# Mutating a nanobody against the universal stress protein UspA

The target was UspA from *Youngiibacter*: MYKKILVATDGSDYSKRAFEVALEMAKRFQSELEILHVIQDYMKGESNVEVRITKEQVEAVSKEIMERTKGEADTGEISITTKTAFGYPASVIIEEANFGFDLVVMGTKGHGPWGGAIMGSVTQRVAGATVCPVLVVK

The starting binder was a nanobody: EVQLVESGGGLVQAGGSLRLFCAASGFTLKTYSMAWLRQAPGKRREWVALILLYGTKLYADSVKDRFTISRDNAKNTVSLQMNSLKPEDTAIYFCARIGNIVFDLWGQGTQVTVSS

Predicted structure:
């Protein structure tokens, strides 16, 4: 049970707590763990095309988020992979979860990858739409 | 009103130093990634330095090791320390806030002129 666990993160303290819970579960169930970070892609919106965010900047954001999410946690012998994807966060998380994951673990709130407060609407949409169980960590 | 206001520009001789400041009003700067960009005469606007939400700093290759971006959350400002200035650094310098994936707020810019 729970062979593959998906943790969605945006680097917030909520996401870090969600990761810690998921890691503890993975240790007990000997699960594989994937940490998913979604970068919302507004480039198709094209309202501000004068100066674009570079690939280097995107990679740096993802690295910062993954490092903050894992923090100083002792991952032990757990198989952990990281994945950065582009798109609308709820949609990407739902799509990823439907490819062989047994559990999704998420925080209740978060922020955008570059900053700015966001509400917990991503978590609500994921919980309402995925076919596997969703564990929401407060 | 949400705005960014740059200051600290001026004329400086090559090899000199200059510190630019960007004051944010109408929002809390610490909750955003912030950038400095510049536009030289006849050229496209280009990024110079970036400070990410949790403090990671990035620099364009052309200014690496000479420029330092910093954030002062108490004063709600971001700054750019520019050392070893070259005539090629002459430009209008802009402070920008990064919204989701795009720059969504810009200052009016401050002129930096580096003479030989």
């Amino acid at each position: 049970m729970y062979k593959k666990i998906l943790v969605a993160t945006d680097g917030s303290d909520y996401s870090k707590r969600a990761f810690e819970v998921a890691l503890e579960m993975a240790k007990r169930f000997q699960s594989e763990l994937e940490i998913l970070h979604v970068i919302q892609d507004y480039m198709k919106g094209e309202s501000n095309v004068e100066v674009r965010i570079t690939k280097e900047q995107v990679e740096a954001v993802s690295k910062e988020i993954m490092e903050r999410t894992k923090g100083e946690a002792d991952t032990g012998e757990i198989s952990i992979t990281t994945k950065t994807a582009f798109g609308y966060p709820a949609s990407v998380i739902i799509e990823e979860a439907n490819f062989g994951f047994d559990l999704v673990v998420m925080g209740t709130k978060g922020h955008g990858p570059w900053g700015g407060a966001i509400m917990g609407s991503v978590t609500q949409r994921v919980a309402g739409a995925t076919v596997c169980p969703v564990l929401v960590v407060k | 009103e949400v705005q960014l206001v740059e200051s600290g520009g001026g004329l400086v001789q090559a090899g000199g130093s200059l510190r630019l400041f960007c004051a944010a009003s109408g929002f809390t700067l610490k909750t955003y990634s912030m950038a400095w960009l510049r536009q030289a005469p006849g050229k496209r606007r280009e990024w110079v330095a970036l400070i990410l939400l949790y403090g990671t700093k990035l620099y364009a290759d052309s200014v690496k090791d000479r420029f330092t971006i910093s954030r002062d959350n108490a004063k709600n400002t971001v700054s750019l320390q520019m050392n070893s200035l070259k005539p090629e650094d002459t430009a209008i310098y802009f402070c920008a806030r990064i919204g989701n994936i795009v720059f969504d707020l810009w200052g009016q810019g401050t002129q930096v002129t580096v003479s030989s």

Numbering runs sequentially along each chain, not by an antibody scheme. All structures and binding effects described here were predicted, and none was measured.

The site included a target helix from Gln57 to Arg68, a loop from His111 to Gly116, and loop residues between Asp41 and Ile53. The binder's CDR2 lay along the helix, CDR1 met target Trp114 and Gly116, and CDR3 reached target Tyr42, Val51 and Ile53. Each candidate was made from the best design so far, called the working design.

## Leu29 to Phe, Thr31 to Asp, Tyr54 to Trp, Asn100 to Arg

The predicted affinity of this candidate came out behind that of the starting design. Binder Tyr54 had hydrogen-bonded to target His111, and binder Asn100 to target Tyr42. Larger side chains may have disturbed these bonds, but the complex was too uncertain to implicate any one mutation.

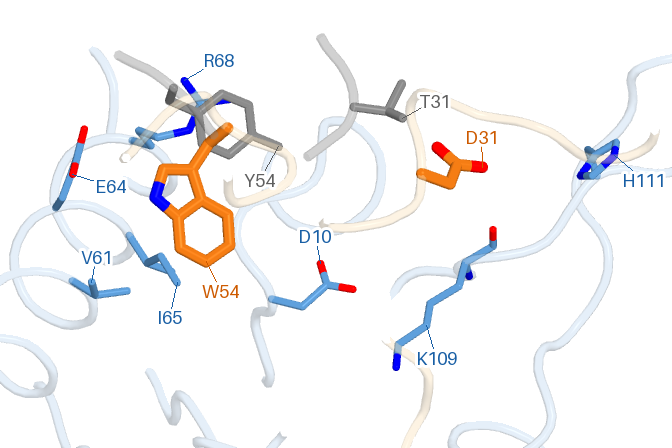
Tyr54 to Trp and Thr31 to Asp (old side chains gray, new orange), with target Glu64, Arg68 and His111 in blue. These views use one predicted model apiece and draw its polar contacts as dashes; the description keeps to bonds found in a majority of the models.

## Leu53 to Asn, Ile98 to Val, Asn100 to Asp, Phe103 to Tyr

Carrying these mutations, the binder formed a weaker predicted interaction than the working design. Binder Leu53 had rested against target His111 and Gly115, and binder Ile98 against target Trp114. No reliable structure showed what replaced those contacts, so the loss went unexplained.

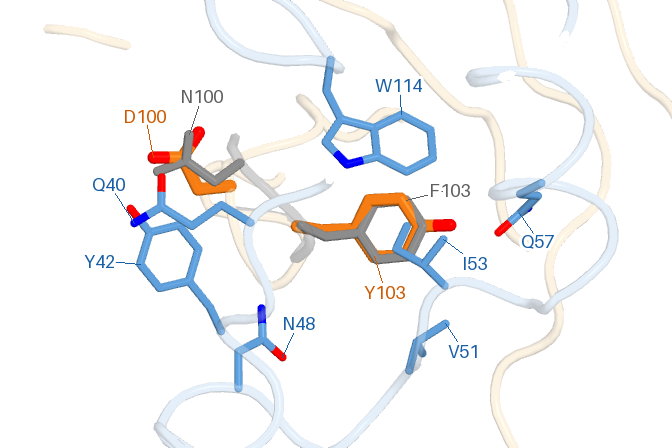
Asn100 to Asp and Phe103 to Tyr, overlaid on the earlier pose with target Tyr42, Val51 and Trp114.

## Tyr32 to Thr, Tyr54 to Ser

Predicted affinity was reduced after Tyr32 to Thr and Tyr54 to Ser. Binder Tyr32 had touched target Gly116, while Tyr54 had nestled among target Gly11, Glu64, Ile65, Arg68 and His111. Small side chains probably could not fill the space left by the rings, although the new arrangement was uncertain.

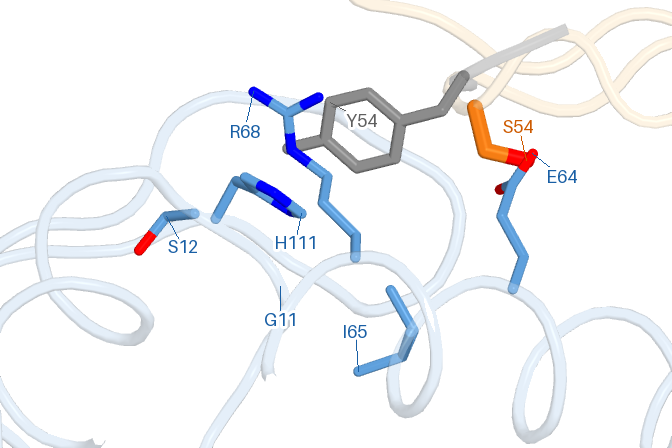
Tyr54 to Ser, overlaid on the earlier pose with target Glu64, Arg68 and His111.

## Ser33 to Phe, Thr56 to Lys, Asn100 to Met, Phe103 to Tyr

By the model's reckoning, this candidate was a weaker binder than the working design. The side chains of binder Ser33, Thr56 and Asn100 had hydrogen-bonded to target Trp114, Glu64 and Tyr42, respectively. Replacing them plausibly cost those bonds, but no dependable structure confirmed it.

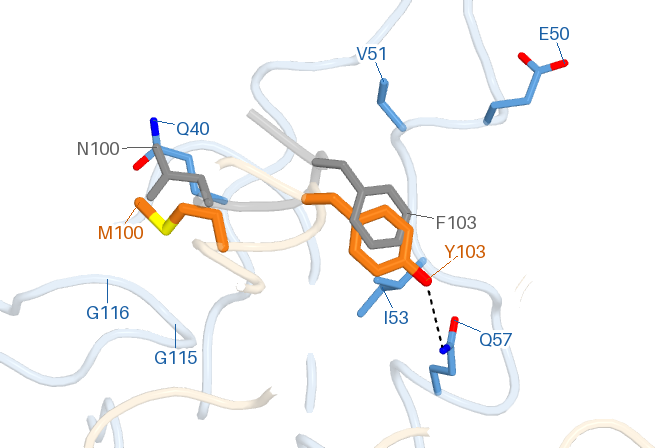
Asn100 to Met and Phe103 to Tyr, with target Gln40, Val51 and Ile53.

## Asn100 to Gly, Ile101 to Leu

With Asn100 to Gly and Ile101 to Leu, the binder was expected to bind far more tightly. Binder Ile101 had touched target Asp41 and Met43. Leu101 instead lay among target Ile39, Asp41, Ile53 and Phe86, and its backbone hydrogen-bonded to that of Ile53. Gly100 gave up the bond to target Tyr42, and the binder shifted, losing CDR1 backbone bonds.

Glycine's flexibility may have let leucine settle into this largely hydrophobic patch, though neither mutation was tested alone. Both were carried forward.

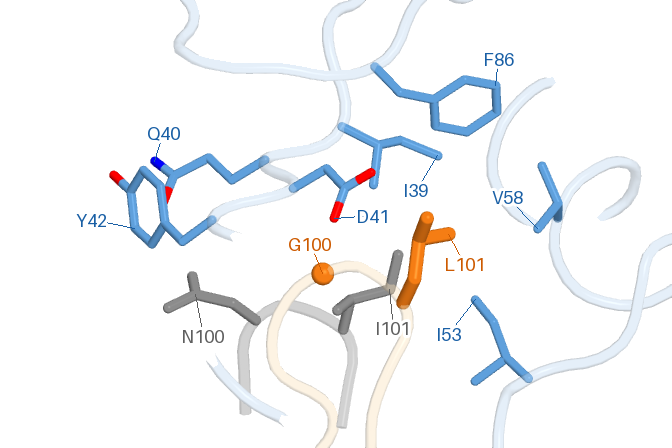
Ile101 to Leu and Asn100 to Gly, with target Ile39, Ile53 and Phe86.

## Leu50 to Ala, Leu53 to Asn, Gly55 to Phe, Phe103 to Asp

This candidate was predicted to bind much less tightly than the new working design. Binder Leu50 had contacted target Gln57, and binder Phe103 had covered target Val51 and Ile53. A charged aspartate would suit that nonpolar pair poorly, but without a trustworthy structure this remained an inference.

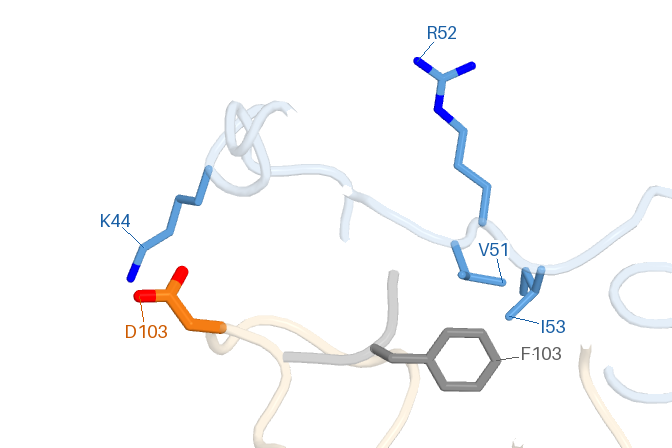
Phe103 to Asp, overlaid on the earlier pose with target Val51, Arg52 and Ile53.

## Leu53 to Asn, Gly99 to Leu

Set against the working design, this pair came out far behind in computed affinity. The backbone of binder Leu53 had bonded to target Glu64, whereas Gly99 had no lasting contact. The candidate could not be placed reliably, and the old contacts did not explain the drop.

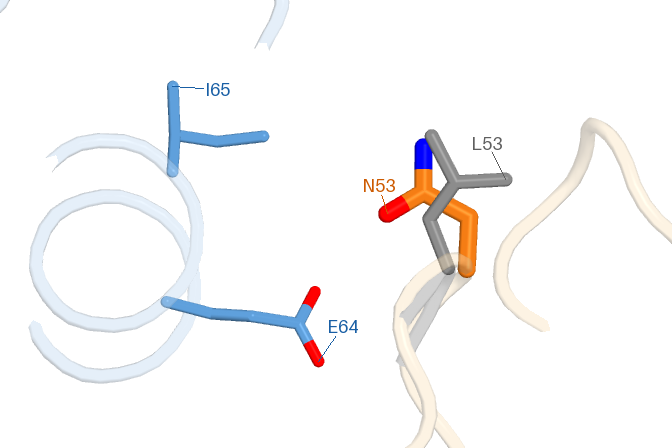
Leu53 to Asn, overlaid on the earlier pose with target Glu64 and Ile65.

## Thr31 to Tyr, Tyr54 to Trp, Gly99 to Leu, Phe103 to Tyr

Carrying these mutations, the binder formed a far stronger predicted interaction. Where binder Thr31 had lacked a steady partner, Tyr31 lay against target His111, Gly112 and Pro113. Trp54 lost the tyrosine's hydrogen bonds to the target backbone at Asp10 to Ser12, but reached His111. Tyr103 added contact with target Arg52 and a backbone bond to Val51, while Leu99 only grazed target Gln40.

Broader aromatic packing may explain the gain, which belonged to the set as a whole. All four mutations entered the working design.

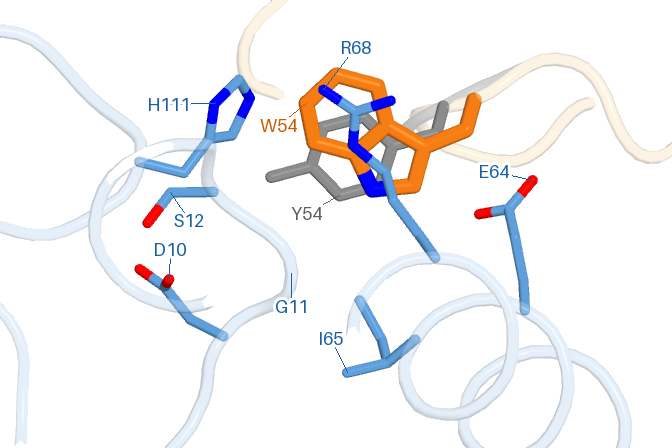
Tyr54 to Trp, with target Gly11, Glu64, Arg68 and His111.

## Thr56 to Lys, Leu99 to Asp, Leu101 to Glu

Predicted affinity was sharply reduced after these three mutations. Binder Thr56 had hydrogen-bonded to target Glu64, and Leu101 had occupied the patch around target Phe86. Losing the hydroxyl and placing a charge in that patch were both plausible costs, although the new geometry was unresolved.

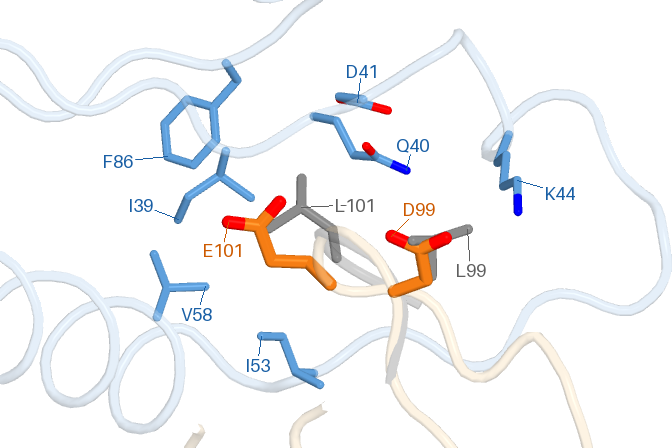
Leu101 to Glu and Leu99 to Asp, overlaid on the earlier pose with target Ile39, Asp41 and Phe86.

## Leu50 to Glu, Leu53 to Phe, Ile98 to Val, Leu99 to Ala

The model judged this candidate a far weaker binder than the working design. Binder Glu50 only brushed target Gln57, against which leucine had packed. Phe53 still met target His111 but lost the backbone bond to Glu64, and the shorter Val98 and Ala99 made no lasting contact. The binder shifted, and the cost seemed spread across several positions.

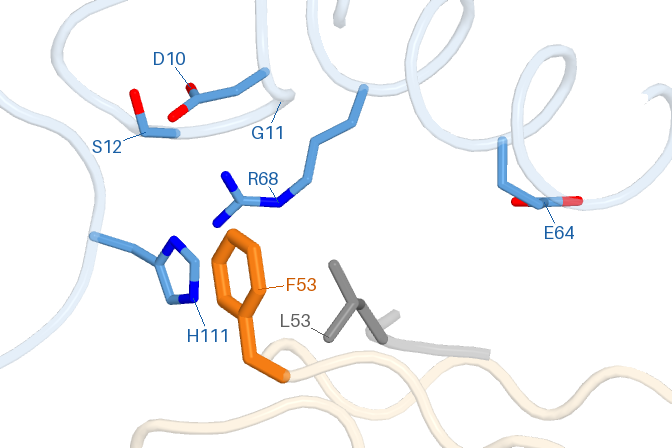
Leu53 to Phe, with target Glu64 and His111.

## Lys30 to Ser, Leu53 to Asn

With Lys30 to Ser and Leu53 to Asn, the binder was expected to bind about as tightly. Ser30 lost a marginal contact with target His111. Asn53 exchanged leucine's packing on His111 and backbone bond to Glu64 for hydrogen bonds to the target backbone at His111 and Gly112. Gains and losses apparently balanced, and the working design stayed unchanged.

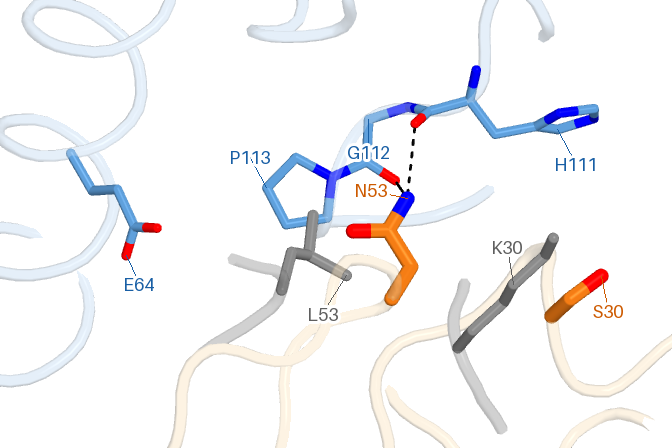
Leu53 to Asn and Lys30 to Ser, with target His111, Gly112 and Pro113.

## Tyr31 to Phe, Leu50 to Met, Thr56 to Tyr, Leu99 to Arg

This candidate was predicted to bind less tightly than the working design. Binder Phe31 retained only His111 of its target partners, Met50 still met target Gln57, and Arg99 reached target Tyr42. As the binder shifted, its positions 54 and 56 lost hydrogen bonds to target Glu64, which may have outweighed new contacts with Pro113.

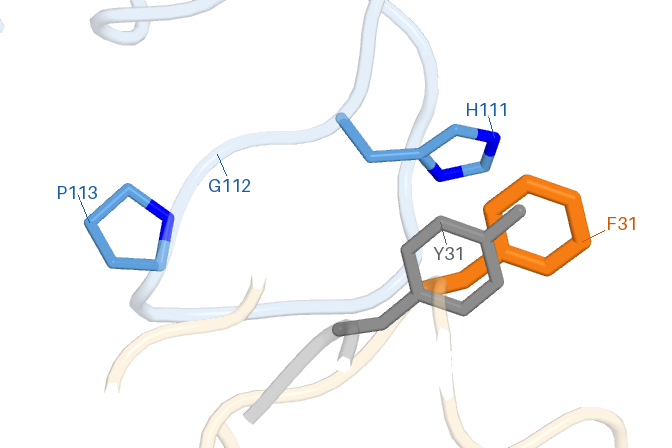
Tyr31 to Phe, with target His111, Gly112 and Pro113.

## Tyr31 to Lys, Leu52 to Arg

In computed affinity, this pair came out far behind the working design. Binder Tyr31 had covered the target's His111 loop, and Leu52 had sat against target Ala60, Val61 and Glu64. Long, charged side chains probably fitted these surfaces badly, though no reliable complex emerged.

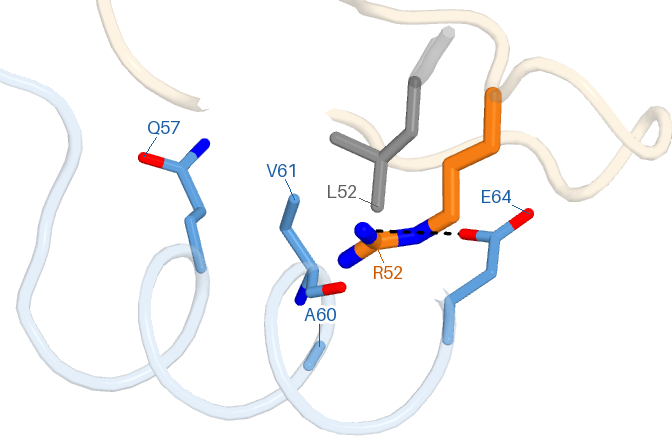
Leu52 to Arg, overlaid on the earlier pose with target Ala60, Val61 and Glu64.

## Tyr31 to Arg, Leu53 to Tyr, Gly55 to Gln, Gly100 to Tyr

Carrying this set, the binder formed a much weaker modelled interaction. Binder Arg31 scarcely reached target His111, and positions 53, 54 and 55 lost their backbone bonds to target Glu64 as the binder moved. New packing by Tyr53 on target Pro113, and by Tyr100 on target Gln40 and Tyr42, apparently failed to compensate.

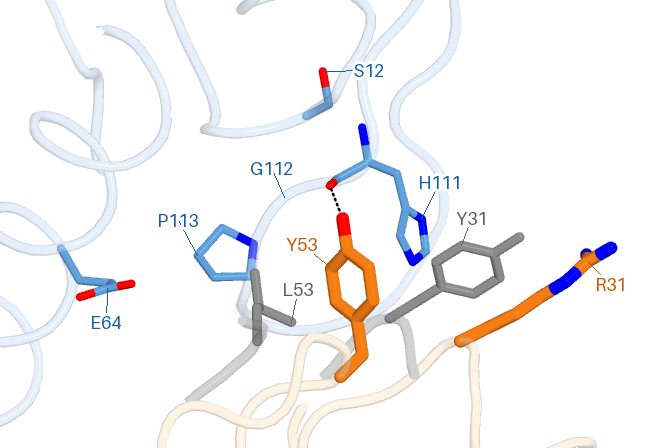
Leu53 to Tyr and Tyr31 to Arg, with target Glu64, His111 and Pro113.

## Leu29 to Phe, Leu53 to Asn, Ile98 to Val

Predicted affinity improved after these three mutations, and all were kept. Binder Asn53 again traded leucine's contacts for bonds to the backbone of target His111 and Gly112. In a shifted pose, Val98 kept isoleucine's contact with target Ile53 and added Trp114, while Phe29 had no steady target partner.

Because Asn53 had only broken even alongside Ser30, the gain may have depended on Val98, on an indirect effect of Phe29, or on retaining Lys30.

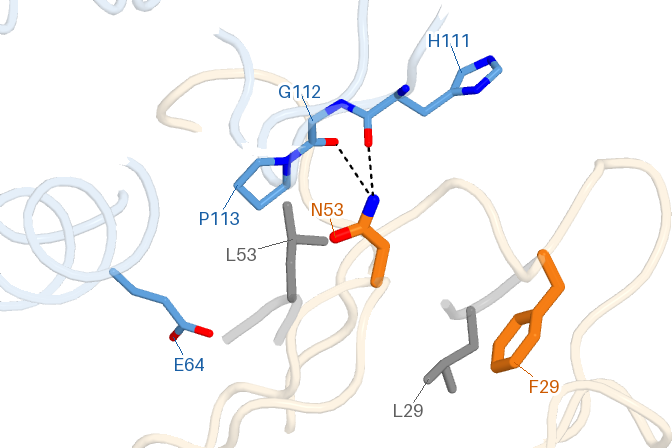
Leu53 to Asn and Leu29 to Phe, with target His111, Gly112 and Pro113.

## What the target wants from a binder

The best design, predicted to bind far better than the start, was: EVQLVESGGGLVQAGGSLRLFCAASGFTFKYYSMAWLRQAPGKRREWVALILNWGTKLYADSVKDRFTISRDNAKNTVSLQMNSLKPEDTAIYFCARVLGLVYDLWGQGTQVTVSS

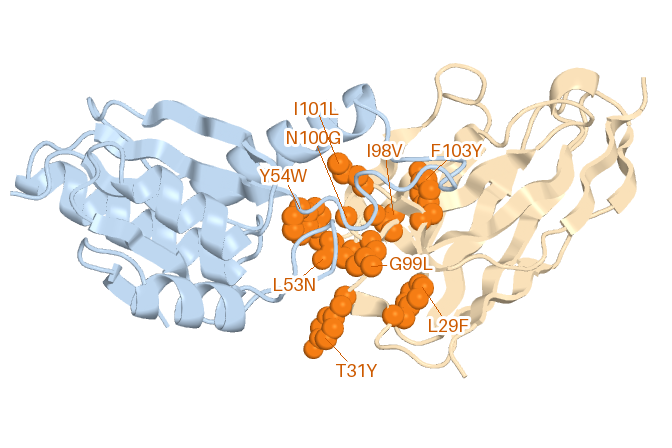
The whole complex, with the target pale blue, the binder pale orange and the mutated side chains as orange spheres.

In the binder's CDR3, the predictions favored a flexible Gly100 paired with a hydrophobic Leu101 against target Ile39, Ile53 and Phe86. An aromatic Tyr103 covered target Val51 to Ile53, and a compact Val98 reached target Trp114.

Along the target helix, they favored a nonpolar binder Leu52 against Val61, a large ring at binder position 54 against Ile65 and Arg68, and binder Thr56 hydrogen-bonded to Glu64. At the target's His111 loop, binder Tyr31 supplied packing and Asn53 supplied hydrogen bonds.

The predictions disfavored combinations that put charges at binder positions 31, 52, 56, 101 or 103, removed the ring at 54, or enlarged Gly55. Since mutations always came in groups, and several retained ones also appeared in poorer candidates, these side chains were favored in combination and might not help individually.